# Substitutions in a nanobody against the BAZ1B bromodomain

The target is the bromodomain of tyrosine-protein kinase BAZ1B from Xenopus laevis.

Target sequence: RRQNQEFQKCEEILAKLIKYRFSWPFREPFNADEIEDYTKVVTTPMDFQTMQSKCSCGSYQTVQEFLNDLKLVFGNTELYYEAGSSQLSCLEKTEQCARDLLGKH

Starting nanobody, numbered sequentially along the chain: QWQLVESGGGLVQAGGSLRLSCTASGFTISGYIMGWYRQTAGNEREWVAFITTGGVTTYADSVKGRFTISRDNAKNTVYLQMNSLKPEDTAVYYCAALPRGAVLRRGDGYGYWGQGTPVTVSS

Predicted structure:
Amino acid sequence: RRQNQEFQKCEEILAKLIKYRFSWPFREPFNADEIEDYTKVVTTPMDFQTMQSKCSCGSYQTVQEFLNDLKLVFGNTELYYEAGSSQLSCLEKTEQCARDLLGKH
Amino acid sequence: QWQLVESGGGLVQAGGSLRLSCTASGFTISGYIMGWYRQTAGNEREWVAFITTGGVTTYADSVKGRFTISRDNAKNTVYLQMNSLKPEDTAVYYCAALPRGAVLRRGDGYGYWGQGTPVTVSS
């Protein structure tokens, strides 16, 4: 259970991100099967709920795998949404929130 | 006085490999989505690969599994490793630095663009 302390911090960060006011676009799986254009640019969809499940099931073998999924959430949003959208505005705020939480830990 | 300069293009036989490089001057690539596009004569420029500011990559179906995009922000350079080349890959390849939200917006000439490097794949 030595690795669980690092993963406990990841779970804590993720829980705070989910509660963050501007994270609402990233909390639940995107319904990629119904949106053809999304899958043309997004290879690996990811969201905070899926990340929570992976934490709970022990699917992350390293903290870097968790951080890579977090980068996916933000990167997929960069690839798909247009400038001026609510989702990109929320992205900028949520990225800053994540950076602040990660620097604290 | 910004500039993106591609290099590494040339003539190669089918099945071969090439590595394209694109170096920026006058701005830093770290805040940009970097991409490779290609264009054949008389056709629209098509995207090939993108890499986000955080390193997430995506590829057009026609090149997935054969091409790899990467970036080295310290060298202000983006790369395209092209393996298992086919005659259909023959094109002029362009490097682009796109701001967030510009990936699907093509008609406005948005972002910084290189002059292109020709790649010819012979059968």

All structures and binding effects here are computed rather than measured, and may be mistaken.

## V56→G

Is V56→G expected to be affinity-enhancing or affinity-reducing?

Expected to be strongly reducing. In the parent, meaning the best design so far, V56 of CDR2 rests against target K71, L72 and G75. Glycine removes that nonpolar surface and loosens the backbone, which may be why the variant has no reliable modelled pose.

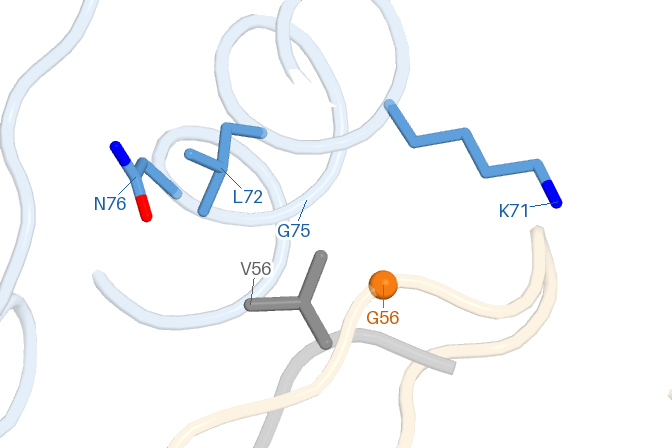
V56→G, with the old side chain in gray, the new residue in orange and target K71, L72, G75 and N76 in blue. Each close-up shows one of several predicted models, with close polar atoms joined by dashes; a bond that most other predictions lack is treated as absent in the text.

## G101→V

What is the expected affinity change for the G101→V variant?

A large decrease. In CDR3, G101 forms a backbone-to-backbone hydrogen bond with target A83, whereas the valine variant cannot be placed with confidence. So close an approach may leave no room for a branched side chain.

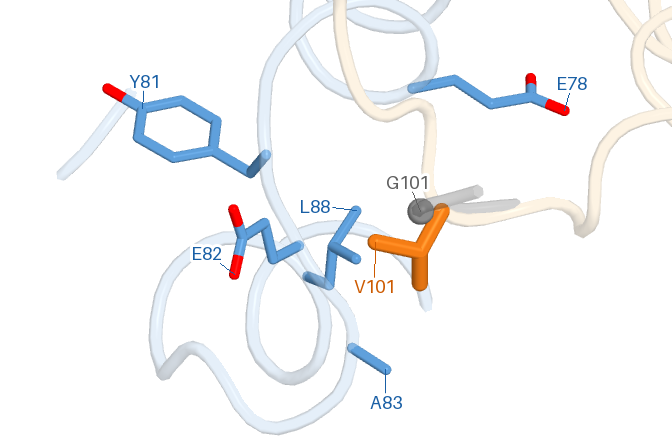
G101→V beside target E78, Y81, E82, A83 and L88.

## T58→L + G111→A

Does T58→L + G111→A push the binder's predicted affinity up or down?

Far down. The parent's T58, in CDR2, hydrogen-bonds to target T43 and the V41 backbone while touching V41 and L79. G111, in CDR3, has no lasting contact. Leucine lacks threonine's hydroxyl and alanine could distort CDR3, but the pose is uncertain and neither substitution can be blamed alone.

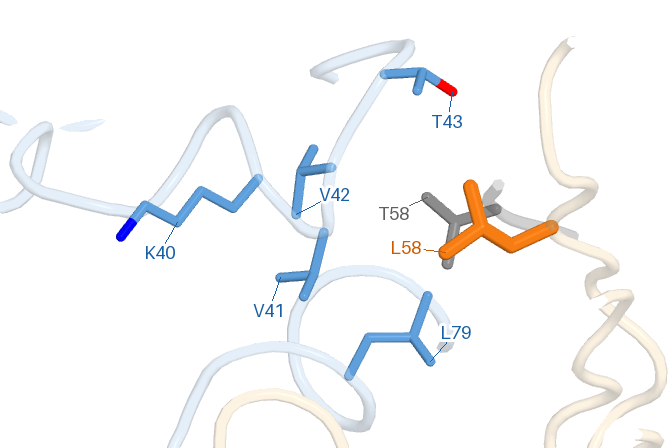
T58→L beside target V41, T43 and L79.

## T58→A + R100→G + G101→E

Is T58→A + R100→G + G101→E expected to enhance or reduce affinity?

Expected to reduce it greatly. The binder gives up the T58 hydroxyl and the salt bridges from R100, in CDR3, to target E78 and E95. It also gains a negative charge near those glutamates. Any of these could explain why no dependable pose emerges.

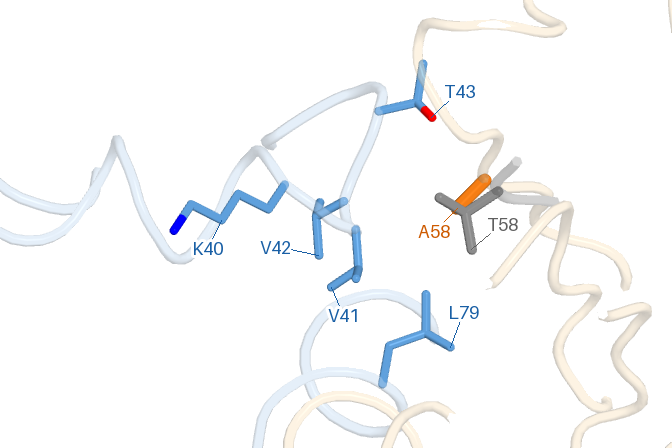
T58→A with target V41, T43 and L79.

## T52→R

What affinity change is expected for T52→R?

A large decrease. T52, in CDR2, lies against G75 and L79 on a target helix. A long, charged arginine probably fits poorly on this close, nonpolar patch, and the variant's placement is unresolved.

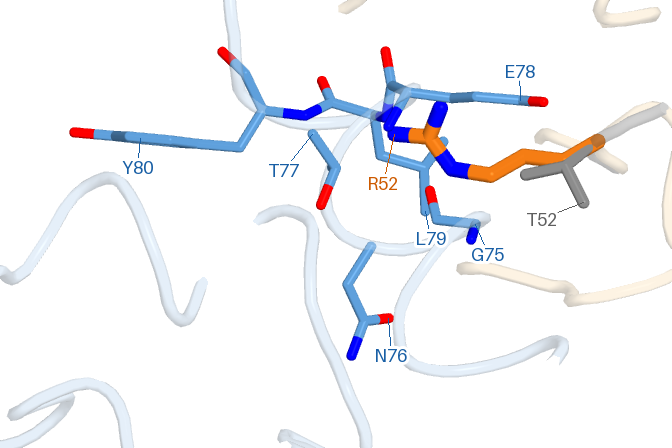
T52→R laid onto the parent's pose, near target G75, E78 and L79.

## T58→V + G107→S

Would you expect T58→V + G107→S to push affinity up or down?

Neither direction, the prediction suggests, so the parent stays. Valine has threonine's shape and still touches target V41 and L79, although the hydrogen bonds to V41 and T43 disappear. Nonpolar contact may make up for them here. Position 107, in CDR3, makes no steady contact as either residue.

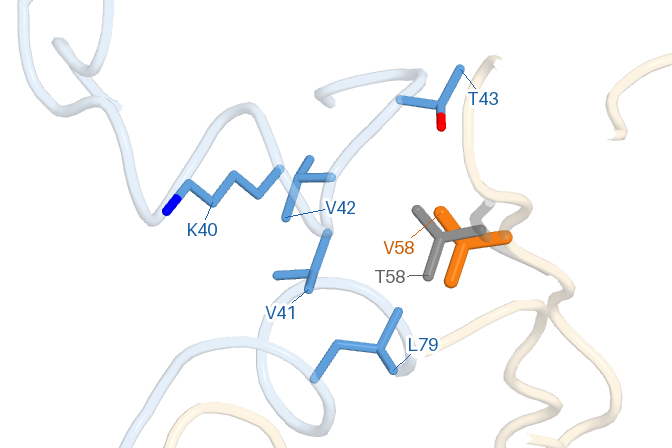
T58→V beside target V41, T43 and L79.

## R100→S

Is R100→S expected to be affinity-enhancing or affinity-reducing?

Expected to be reducing. Serine loses the salt bridges to target E78 and E95 and only grazes the surface. Binder G101 gains backbone hydrogen bonds to target E78 and Y81, and binder R105 pairs with target E82, but these apparently cannot replace a long, positive side chain at position 100.

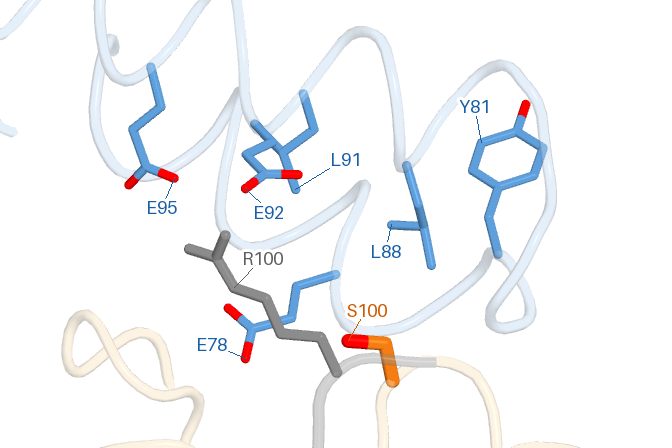
R100→S with target E78, Y81, L88, L91, E92 and E95.

## T53→I + T58→V + R105→G

What is the expected affinity change for T53→I + T58→V + R105→G?

A large decrease. T53, in CDR2, hydrogen-bonds to target E78 through both backbone and side chain, and isoleucine has no hydroxyl to offer. Valine likewise drops the polar contacts of T58, though an earlier variant tolerates this, and R105 in CDR3 has no stable partner. Position 53 is a plausible cause, but it is not isolated and the pose is unreliable.

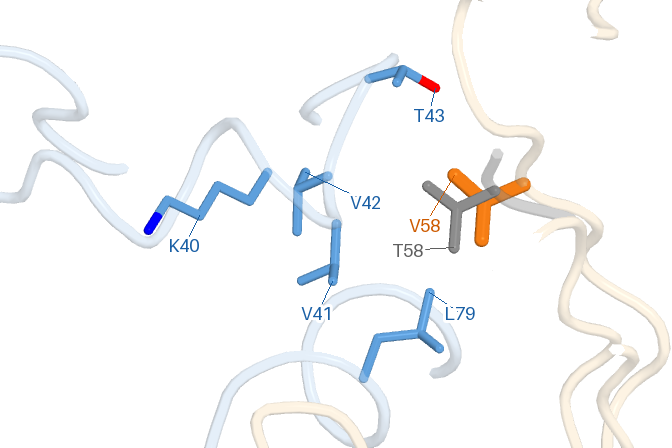
T58→V near target K40, V41, T43 and L79.

## I33→Y + V56→L + Y59→Q

Does I33→Y + V56→L + Y59→Q move predicted affinity up or down?

Sharply down. In the parent, I33 of CDR1 touches target E78, V56 sits against target K71, L72 and G75, and Y59 of CDR2 just brushes target K40. Larger residues at 33 and 56 may crowd the helix, but no convincing complex is available to show it.

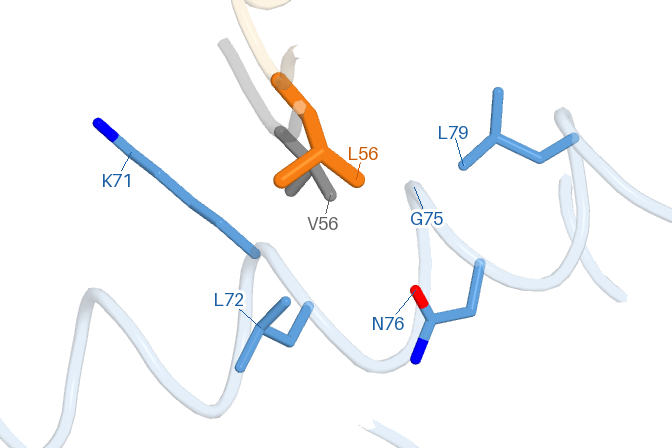
V56→L beside target K71, L72, G75 and L79.

## G101→K

Is G101→K expected to enhance or reduce affinity?

Expected to reduce it greatly. Lysine might seem suited to the nearby target glutamates, yet the pose in which G101 bonds to target A83 is no longer confidently recovered. Since valine fares similarly, the position probably depends on glycine's small size or backbone freedom.

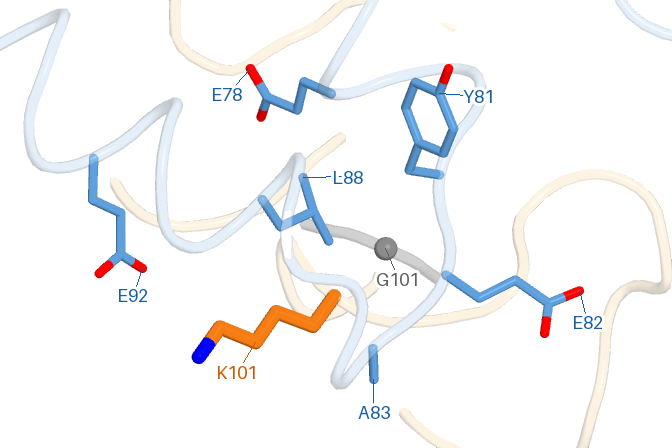
G101→K with target E78, E82, A83 and E92.

## R105→H + R106→S

What affinity change is expected for R105→H + R106→S?

An increase, and this variant becomes the parent. Neither CDR3 arginine holds a steady contact beforehand. H105 now leans on target V41, while S106 stays free. Elsewhere, binder R100 gains contact with target L91, binder L104 shifts from target Y80 to L79, and binder V103 lets go of L79. The gain may come from histidine's contact or from the loop resettling.

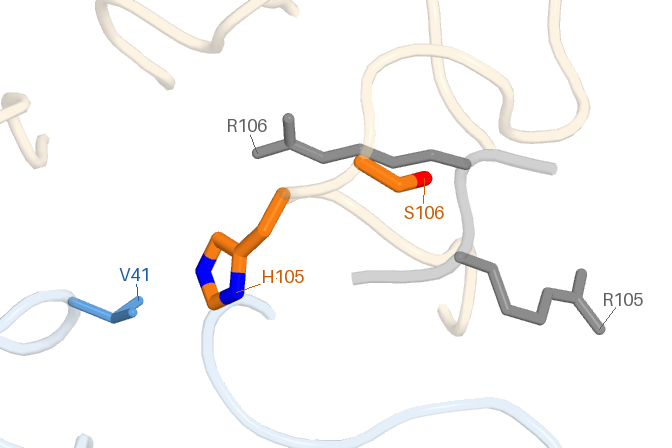
R105→H + R106→S near target V41, with the earlier binder laid onto the new pose.

## V103→N

Would you expect V103→N to push affinity up or down?

Neither way, by the prediction. Valine at this CDR3 position only skims target E82, whereas asparagine lies against it and forms a hydrogen bond. Such a bond may do little more than replace bonds to water. The parent keeps V103.

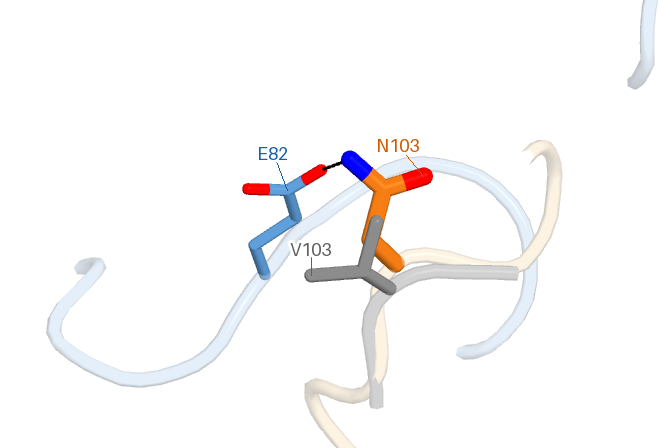
V103→N beside target E82.

## R100→Y + G101→H

Is R100→Y + G101→H expected to be affinity-enhancing or affinity-reducing?

Expected to be strongly reducing. Tyrosine cannot reproduce arginine's salt bridges to target E78 and E95, and histidine puts a ring where glycine meets the target A83 backbone. The variant finds no trustworthy pose, and the earlier single substitutions suggest that both changes could contribute.

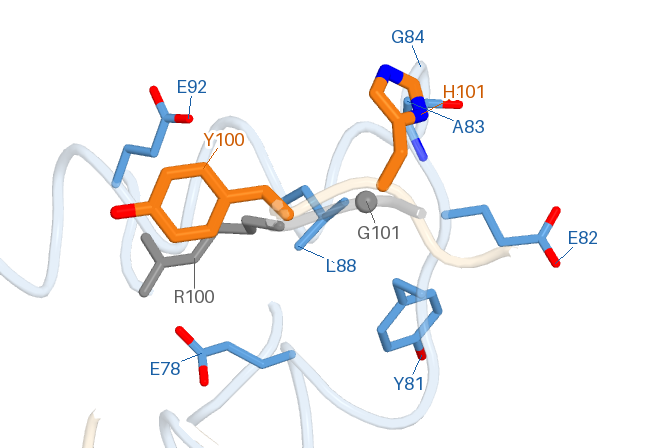
R100→Y + G101→H laid onto the parent's pose, near target E78, Y81, A83 and L88.

## T58→V

What is the expected affinity change for T58→V alone?

A decrease. Valine touches target V41 and L79 but loses the hydrogen bond to the V41 backbone, and binder R100 slips off target L91. The same substitution is about neutral alongside G107→S in the starting design, so the hydroxyl's value seems to depend on the rest of the binder.

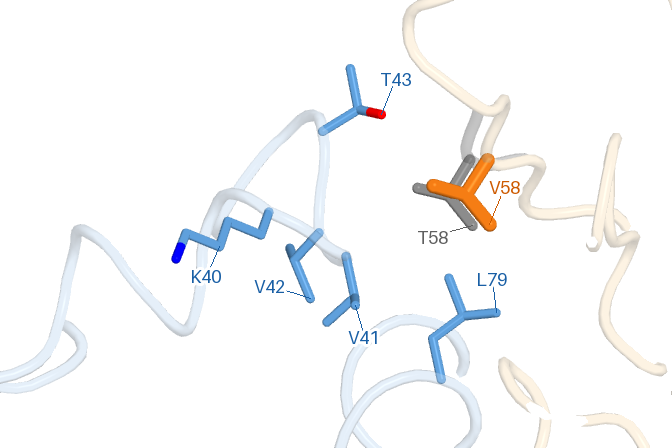
T58→V with target V41, V42, T43 and L79.

## G54→W + T58→L + H105→R

Does G54→W + T58→L + H105→R push predicted affinity up or down?

Up, and all three substitutions pass into the parent. G54, in CDR2, hardly reaches target K71. Tryptophan spreads across target K71, F74, E95 and R99, hydrogen-bonds to E95, and bonds to E78 through its backbone. Binder T52 also gains a hydrogen bond to target E78.

L58 lies on target V41 and L79 without threonine's hydrogen bond. The restored R105 leaves target V41 and only brushes E82, and binder R100 and L104 lose target L91 and L79, respectively. The broad tryptophan ring is an appealing explanation for the gain, but no variant tests it alone.

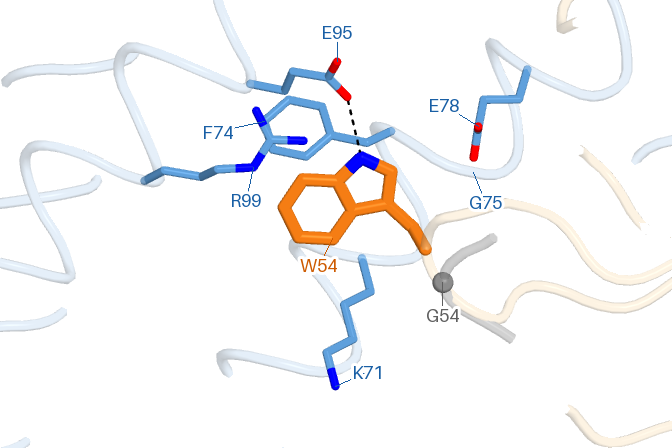
G54→W with target K71, F74, E78, E95 and R99.

## V103→N with W54 and L58 in place

Is V103→N expected to enhance or reduce the affinity of this parent?

Expected to enhance it, and N103 is carried forward. V103 makes only glancing contact with target E78 and L79, and asparagine has no steady partner, so its own contacts do not explain the result. Binder L104 regains target L79, which hints at an indirect effect on the loop.

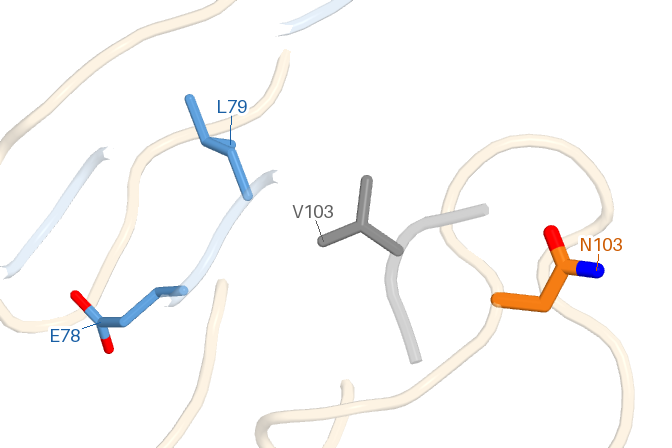
V103→N near target E78 and L79.

## I33→Y + T52→L + T53→Y

What affinity change is expected for I33→Y + T52→L + T53→Y?

A large decrease. The parent's I33, T52 and T53 surround target E78, with the threonines hydrogen-bonding to it. Bulkier replacements probably overfill this space and disrupt those bonds, though the variant's pose is too uncertain to tell.

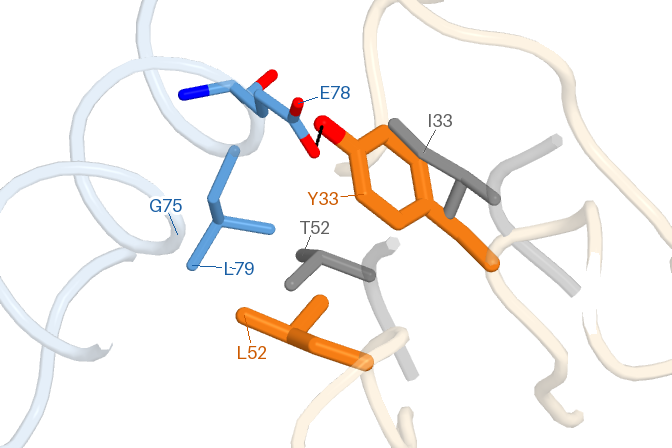
T52→L and I33→Y beside target G75, E78 and L79.

## I33→D + R100→H + G101→V

Would you expect I33→D + R100→H + G101→V to push affinity up or down?

Far down, as modelled. Aspartate brings a like charge toward target E78, histidine is a short and mostly neutral stand-in for the arginine bridging E78 and E95, and valine at 101 is already unfavorable alone. Each could contribute to the lack of a settled pose.

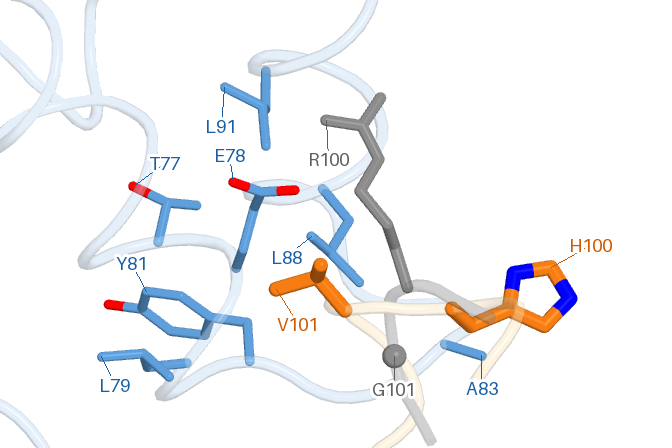
G101→V and R100→H laid onto the parent's pose, near target E78, Y81, A83 and L91.

## I33→V + R100→S + G101→Y

Is I33→V + R100→S + G101→Y expected to be affinity-enhancing or affinity-reducing?

Expected to be strongly reducing. Valine trims the side chain touching target E78, serine removes the salt bridges, and tyrosine adds bulk where the loop meets target A83. No reliable complex results, and the CDR3 changes may mask any effect of the milder substitution at 33.

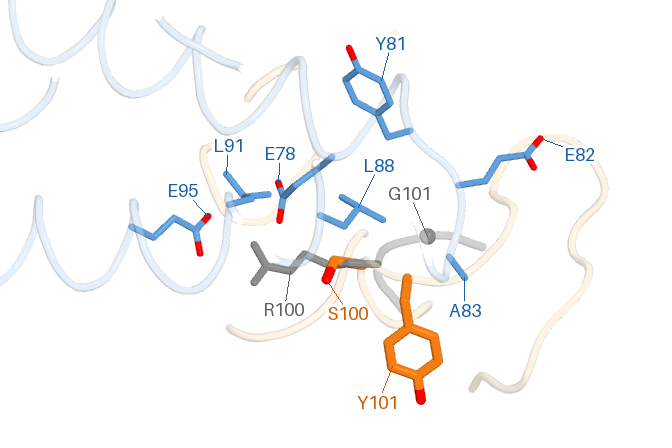
R100→S and G101→Y with target E78, A83, L88 and E95.

## G54→W + T58→L + V103→N + R106→S

The best design overall carries these four substitutions. It has a confidently modelled interface and is predicted to bind far better than the starting nanobody.

Final sequence: QWQLVESGGGLVQAGGSLRLSCTASGFTISGYIMGWYRQTAGNEREWVAFITTWGVTLYADSVKGRFTISRDNAKNTVYLQMNSLKPEDTAVYYCAALPRGANLRSGDGYGYWGQGTPVTVSS

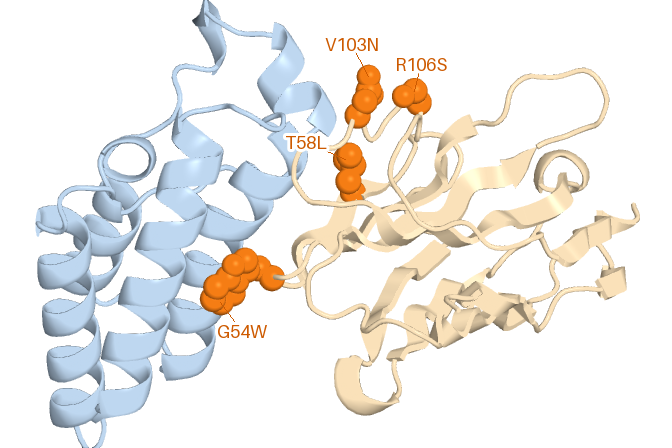
The whole final complex, with the target in pale blue, the binder in pale orange and side chains that differ from the start as orange spheres.

## What this target wants from a binder

The predictions favor a binder built around target E78. In the best design, binder I33 rests against it, the small hydroxyl-bearing T52 and T53 hydrogen-bond to it, and the long, positive R100 bridges it and target E95. Glycine is favored at binder position 101, where the backbone meets target A83.

Around this polar center, the predictions favor nonpolar coverage: V56 on target L72 and G75, and L104 on target L79. A large aromatic residue at 54, reaching target K71, F74 and E95, and leucine at 58, on target V41 and L79, are supported as part of a combined change. The polar N103 and S106 make no steady contact, and results at 58 and 103 vary with the surrounding sequence, so substitutions there are worth retesting when the parent changes.

The predictions argue against adding a side chain at 101, removing the arginine at 100, stripping 56 down to glycine or placing arginine at 52. Combinations that put bulky or acidic residues around target E78 are also disfavored.